Editing a minibinder against threonyl-tRNA synthetase

The target is threonyl-tRNA synthetase from Opitutaceae, possibly a single domain of it.

Target sequence: METSFITLHKAKHLLSHVLVVAGARRWPRALLGESGETATGFYADFGLIDPPDEIERGLLAEEMGRVLAGFQIFRDVQLTPREARERFAGQPWKQQQVAVLAELGERIGCYELDGFLDVCDCAIKSPRELRAVHPEKFLLTAAETVLWRDRTATRRLVRITGEIFPAPPPCECCVP

Starting binder: MSLREMLEEARRLARQIREAISRKDEEAAARVLSEFKRLLEAAYALPDGSEEGDYYRYEIRKLFREVAREEWLFRQ

Co-folded model of the target and the binder:
Amino acid sequence: METSFITLHKAKHLLSHVLVVAGARRWPRALLGESGETATGFYADFGLIDPPDEIERGLLAEEMGRVLAGFQIFRDVQLTPREARERFAGQPWKQQQVAVLAELGERIGCYELDGFLDVCDCAIKSPRELRAVHPEKFLLTAAETVLWRDRTATRRLVRITGEIFPAPPPCECCVP
Amino acid sequence: MSLREMLEEARRLARQIREAISRKDEEAAARVLSEFKRLLEAAYALPDGSEEGDYYRYEIRKLFREVAREEWLFRQ
């Protein structure tokens, strides 16, 4: 149970990153919002006019599969606030995160995945762990409007949510 | 203090920050956020390399960033 919980946490977290990257590839001009874990899965927020339907979510999940199968770089990147403001120009949610952290004297921790950069809340940035995530273990199950507030406006983002399925059958190599 | 106990303390501090915001007490919110930052620093200084420890540090940092954003917005 406890080992399964930690394994599940890692998978949820890593899939949230893969979802962000896939969405950024699919919608390269979209504003990027929050991403993270849910009780049973993961999510990411995108500045889209309308929530993607089931077909579009399926195409996005296929792109996630391509990210998982083909990535070359996955690593930790620590930025100064100035570097982060430059790298996240045009991304108001990321600029807000940077502003908050800068006021607190914090460095800006990020992950890099094949040249894509985003602010990250955790230390799970191992290529080995990312390769262990299996594409069939998830579906993108929902898309809904969420509200996000900054200093000057409330913005509508679309939260895309995925669910993680149970573990695969035992490995054949472990049978006597 | 263990990382699990630090997470419990982080939750208490988050409630205090949110409570201070609801009563419009800017000084209290900032003061408690500073306490929370020190707790986060202590969590990362603790010599615990286990995956469970990494999970507790993740949860503490995540909660810290949530309330730091809330406090930042409150001041704007």
């Amino acid at each position: 149970m406890e080992t399964s919980f930690i394994t599940l946490h890692k998978a949820k977290h890593l899939l949230s990153h893969v979802l962000v990257v896939a969405g950024a590839r699919r919608w390269p001009r979209a504003l990027l919002g929050e991403s993270g874990e849910t009780a049973t899965g993961f999510y990411a927020d995108f500045g889209l006019i309308d929530p993607p339907d089931e077909i579009e979510r399926g195409l996005l999940a296929e792109e996630m599969g391509r990210v998982l199968a083909g990535f070359q770089i996955f690593r930790d990147v620590q930025l100064t606030p100035r570097e982060a403001r430059e790298r996240f120009a045009g991304q108001p949610w990321k600029q807000q995160q940077v502003a908050v952290l800068a006021e607190l004297g914090e460095r800006i921790g990020c992950y890099e995945l094949d040249g894509f950069l985003d602010v990250c809340d955790c230390a799970i940035k191992s290529p080995r762990e990312l390769r262990a995530v299996h594409p069939e273990k998830f579906l993108l199950t929902a898309a809904e409007t969420v509200l996000w507030r900054d200093r000057t406006a409330t913005r509508r983002l679309v939260r895309i949510t995925g669910e993680i399925f149970p573990a695969p059958p035992p490995c054949e190599c472990c049978v006597p | 203090m263990s990382l699990r106990e630090m997470l419990e303390e982080a939750r208490r501090l988050a409630r205090q920050i949110r409570e201070a915001i609801s009563r419009k007490d800017e000084e209290a919110a900032a003061r408690v956020l500073s306490e929370f930052k020190r707790l986060l620093e202590a969590a990362y200084a603790l010599p615990d390399g286990s995956e469970e420890g990494d999970y507790y540090r993740y949860e503490i940092r995540k909660l810290f960033r949530e309330v730091a954003r809330e406090e930042w917005l409150f001041r704007q």

Every structure and binding outcome here is a prediction from modelled complexes of target and binder, not a measurement.

Step 1. For Arg65His/Trp72Tyr, both in the binder's third helix, the model expects binding to rise. Arg65 forms a salt bridge with target Asp121; His65 hydrogen-bonds to it instead and still rests against target Leu101. Tyr72 keeps the tryptophan's contacts with target Ala99 and Val100, trading Gln96 and Arg151 for Glu103. The smaller side chains may fit this surface more comfortably, but neither edit can be credited alone. The pair becomes the baseline, the design on which further edits are made.

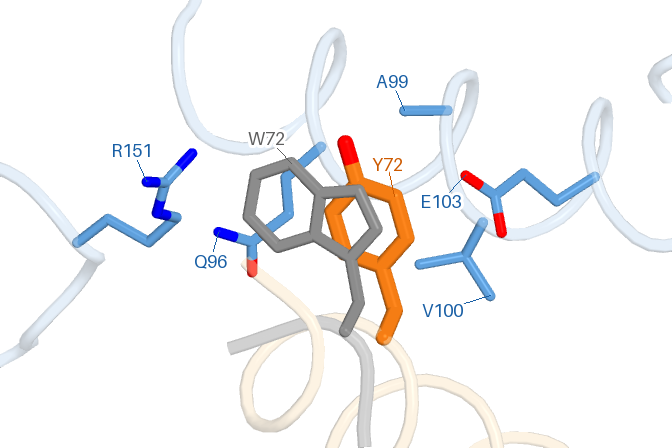
Trp72Tyr beside target Gln96, Ala99, Val100, Glu103 and Arg151, with the old side chain gray, the new one orange and target residues blue. The close-ups each come from a single predicted structure, whose polar contacts are dashed; the text counts only contacts that most of the models share.

Step 2. The Arg69Glu variant is predicted to bind the target better than the baseline. In the third helix, Arg69 lies against target Trp93 and hydrogen-bonds to Gln96. Glu69 keeps a bond to Gln96 and meets target Val100, while binder Tyr72 and Leu73 gain contacts with target Arg151 and Asp150, respectively. A shorter polar side chain may let this end of the helix settle closer. The edit is carried forward.

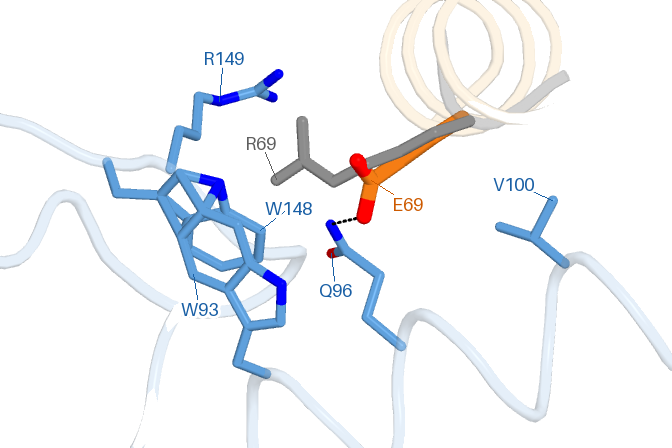
Arg69Glu with target Trp93, Gln96, Val100, Trp148 and Arg149.

Step 3. The Gly49Thr variant's modelled grip on the target is about as tight as before. This position lies in a binder loop, where neither glycine nor the branched threonine makes a lasting contact with the target, which probably explains the indifference. The baseline stays.

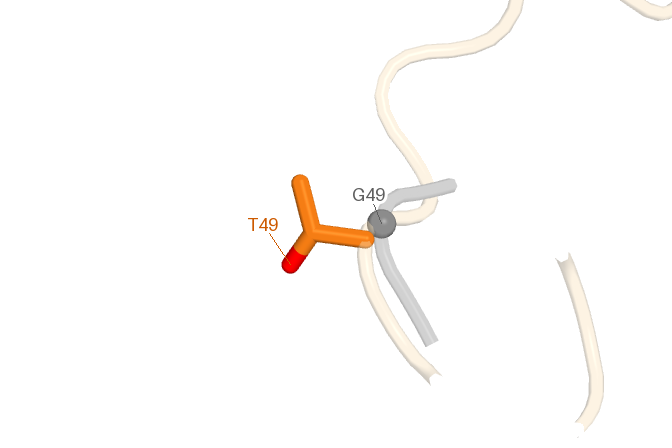
Gly49Thr, with no target residue near enough to be drawn.

Step 4. With His65Asp in place, predicted binding falls sharply. In the current baseline, His65 sits against target Leu101 and Asp121 and hydrogen-bonds to Glu106. The variant cannot be placed reliably on the target, so its contacts are unknown. A likely cause is repulsion: aspartate brings a negative charge beside two target carboxylates, which neither histidine nor the original arginine does. His65 is retained.

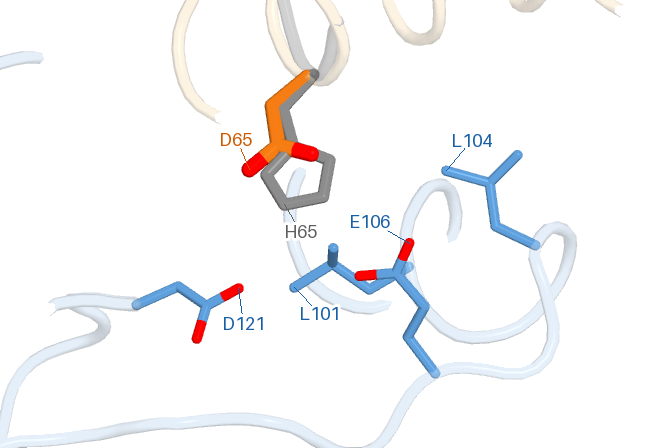
His65Asp laid onto the baseline's pose, near target Leu101, Leu104, Glu106 and Asp121.

Step 5. The prediction for Arg75Tyr/Gln76Asp places it far below the baseline. At the binder's C-terminal end, Arg75 forms a salt bridge with target Glu103, and Gln76 touches and hydrogen-bonds to target Arg151. No dependable arrangement emerges for the variant. Tyrosine cannot supply the positive charge for that bridge, which may matter, but its effect cannot be separated from that of the new aspartate. Both edits are dropped.

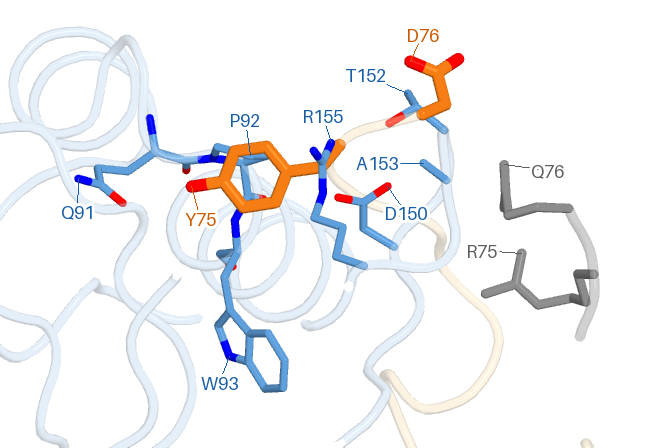
Arg75Tyr/Gln76Asp laid onto the baseline's pose, with target residues including Trp93, Asp150, Thr152 and Arg155.

Step 6. The computed effect of Tyr58Val on binding is strongly unfavorable. From the third helix, Tyr58 fits against target His9, His13 and Cys122 and hydrogen-bonds to His13 and Glu37. Valine only grazes target Ala123. The site appears to need both the reach of the ring and a polar tip, although this edit removes the two together. Tyr58 stays.

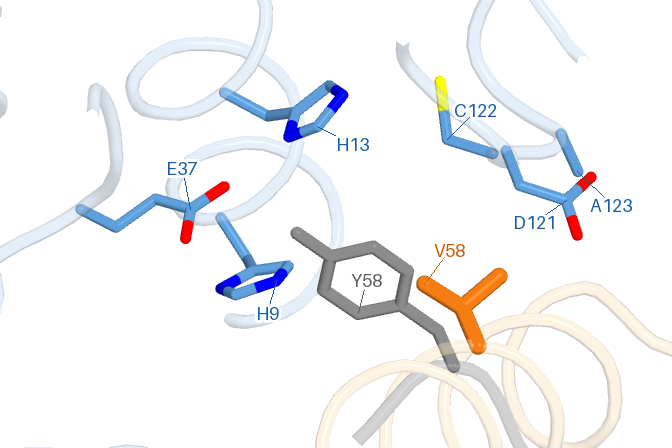
Tyr58Val among target His9, His13, Glu37, Asp121, Cys122 and Ala123.

Step 7. For Arg4Glu/Arg11Glu, the model expects binding to hold. Both positions are in the binder's first helix, and neither engages the target consistently before or after. Even two charge reversals seem to matter little away from the binding face. The baseline is unchanged.

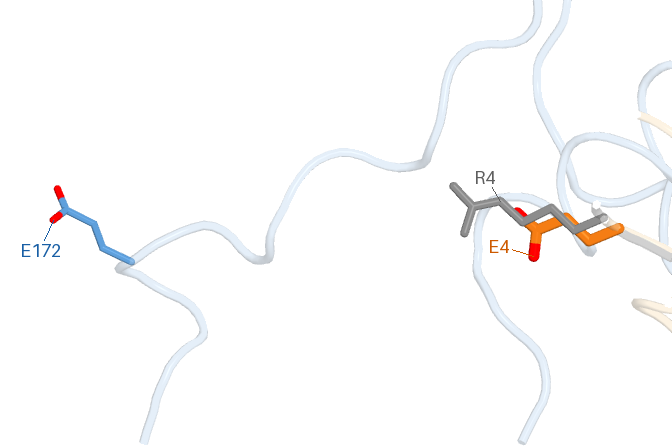
Arg4Glu with target Glu172.

Step 8. The Phe64Leu variant is expected to bind better than the baseline. Both side chains reach from the third helix to target Leu104. With leucine, binder Ala68 also meets Leu104, and binder Tyr72 picks up target Gln96. The inference is that a smaller hydrophobic group preserves the contact while letting its neighbors approach. Leu64 joins the baseline.

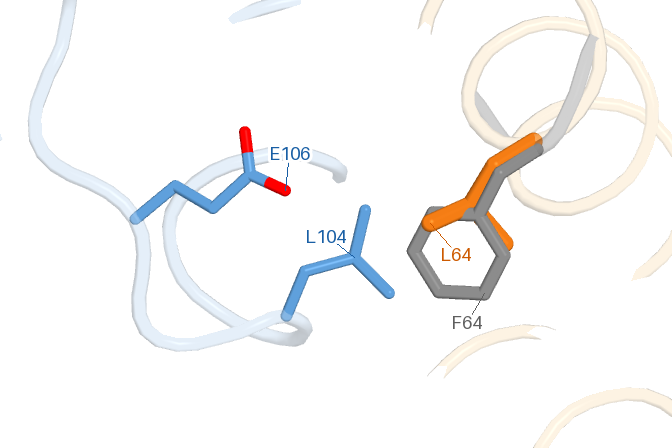
Phe64Leu beside target Leu104 and Glu106.

Step 9. The Tyr72Phe variant's predicted grip is neither appreciably tighter nor looser than before. Tyr72 covers target Gln96, Ala99, Val100 and Glu103; phenylalanine keeps Ala99 and Val100 and exchanges the other two for Arg151. This suggests that the ring lying on the small hydrophobic patch does the work, and that the hydroxyl is dispensable. The baseline keeps tyrosine.

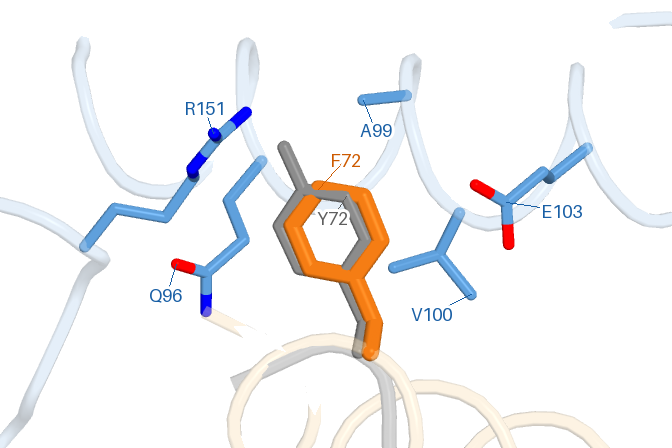
Tyr72Phe with target Gln96, Ala99, Val100, Glu103 and Arg151.

Step 10. With Arg75Lys in place, modelled binding stays level. Lysine preserves the salt bridge to target Glu103, so either positive side chain seems to serve. The backbone of binder Tyr72 gains a hydrogen bond to target Arg151, with no evident net benefit. The edit is not adopted.

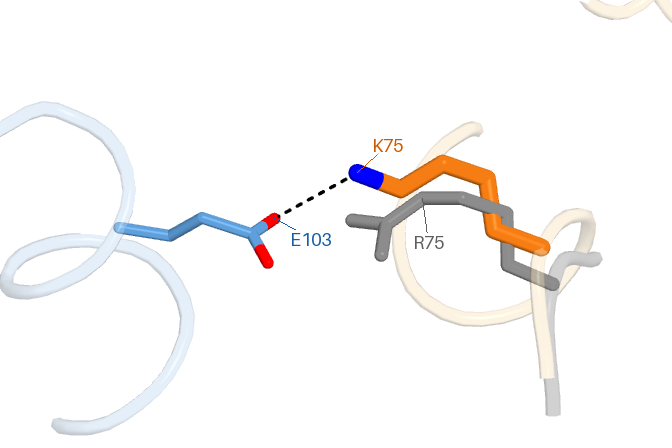
Arg75Lys beside target Glu103.

Step 11. The model places Tyr55Ile below the baseline. Early in the third helix, isoleucine touches the same target residues as tyrosine: Phe5, Ile6 and His9. However, binder Tyr58 loses its contact with target His9 and its hydrogen bonds to His13 and Glu37. New contacts from binder Leu7, Arg11 and Glu59 to the target's Glu172 and Cys173 region do not make up the difference. The ring at position 55 may therefore help hold Tyr58 in place, showing how an edit can act through a neighbor. Tyr55 is kept.

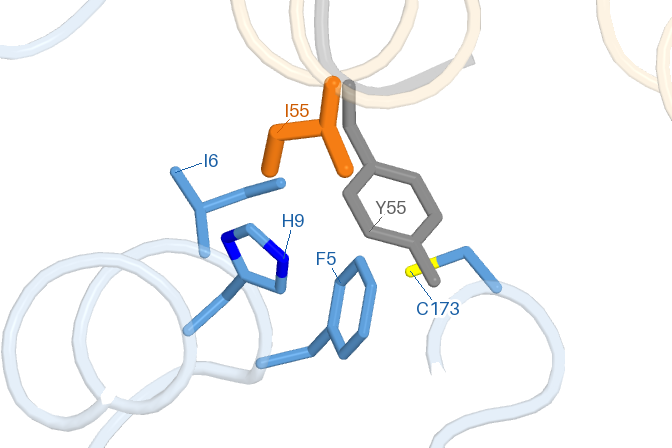
Tyr55Ile with target Phe5, Ile6, His9 and Cys173.

Step 12. The predicted effect of Glu51Leu/Leu73Ser is highly unfavorable. The edits lie at opposite ends of the third helix. Glu51 touches target Ile6 and forms a salt bridge with Lys10, though it also sits near the like charge of target Glu129. Leu73 nestles against target Gln96, Arg149, Asp150 and Arg151. The variant's position on the target is too uncertain to interpret. Losing the charge pair, the leucine's bulk or both could be responsible, and neither edit is kept.

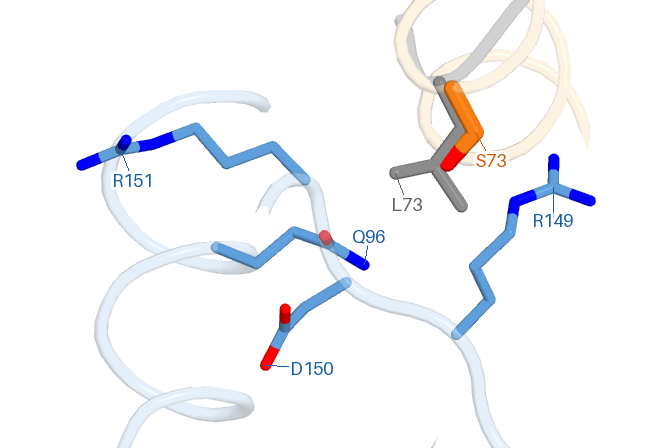
Leu73Ser laid onto the baseline's pose, near target Gln96, Arg149, Asp150 and Arg151.

Step 13. For Tyr55Gln/Lys62Arg, the model expects binding to fall. Gln55 hydrogen-bonds to target His9 and touches Cys173, but gives up Phe5 and Ile6. Further along the helix, Arg62 maintains the lysine's salt bridge with target Glu37. Binder Tyr58 again loses its contact with His9 and its bond to Glu37. The resemblance to step 11 points toward position 55, although the paired edit leaves that unproven. The baseline stands.

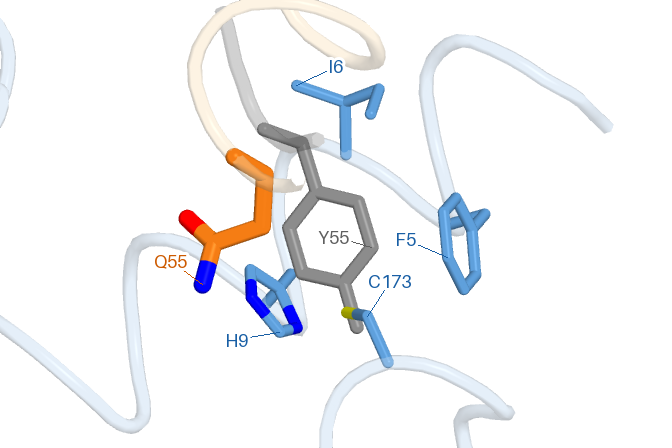
Tyr55Gln with target Phe5, Ile6, His9 and Cys173.

Step 14. The Leu73Lys variant is predicted to bind worse than the baseline. Lysine still touches target Gln96 and adds a hydrogen bond to the backbone of Arg149, but loses the leucine's close fit along target Arg149, Asp150 and Arg151. A flexible, charged side chain seems a poor substitute for nonpolar bulk here, even though the surrounding target residues are polar. Leu73 remains.

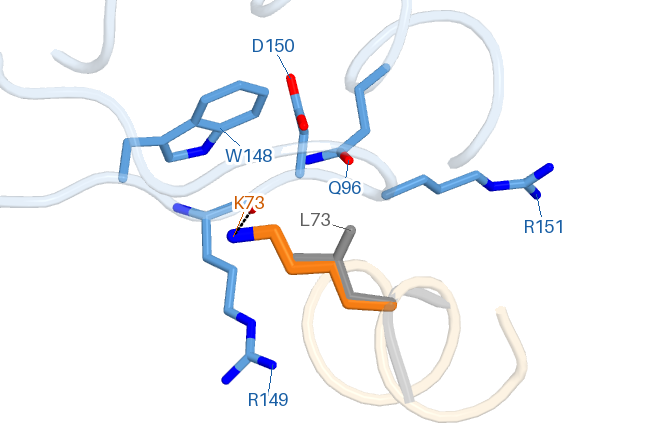
Leu73Lys among target Gln96, Trp148, Arg149, Asp150 and Arg151.

Step 15. The Lys24Gly/Tyr72Leu variant's computed grip is looser than before. Position 24, in a binder loop, has no stable target contact with either residue. Leu72 retains only target Val100 from the patch that tyrosine covers, and binder Tyr58 no longer leans on target Glu37. Loss of the broad ring is the likelier cause, given that phenylalanine is tolerated, but a more flexible loop could contribute. Both edits are set aside.

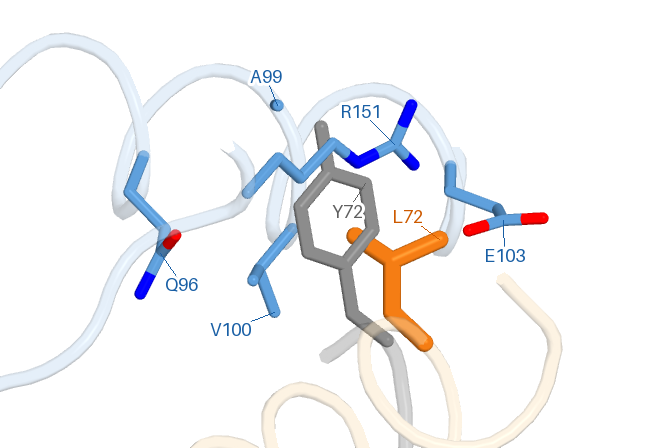
Tyr72Leu with target Gln96, Ala99, Val100, Glu103 and Arg151.

The best design overall is the baseline from step 8, carrying Phe64Leu/Arg65His/Arg69Glu/Trp72Tyr. It is predicted to bind far better than the starting binder, and its interface is modelled with confidence.

Final binder: MSLREMLEEARRLARQIREAISRKDEEAAARVLSEFKRLLEAAYALPDGSEEGDYYRYEIRKLLHEVAEEEYLFRQ

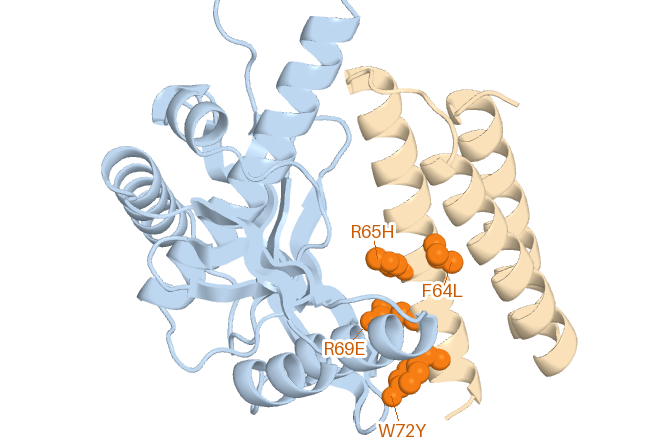
The whole final complex, with the target pale blue, the binder pale orange and the side chains that differ from the start as orange spheres.

Against this target, the predictions favor an interface carried by the binder's third helix. Near its start, they favor tyrosine at 55, against target Phe5, Ile6 and His9, and tyrosine at 58, bonding to target His13 and Glu37. In the middle, they prefer leucine to phenylalanine at 64, against target Leu104, and accept histidine at 65, beside target Glu106 and Asp121. Toward the end, they favor glutamate over arginine at 69, bonding to target Trp93 and Gln96, an aromatic ring at 72 over target Ala99 and Val100, and leucine at 73 along target Arg149 to Arg151.

The modelled salt bridges from binder Glu51 to target Lys10, Lys62 to target Glu37, and arginine or lysine at 75 to target Glu103 look worth preserving, though no step removes one alone. The predictions argue against aspartate at 65, a small side chain at 58, lysine at 73, and giving up the ring at 55 or, probably, at 72. The edits tried at binder positions 4, 11 and 49, away from the interface, offer no predicted gain.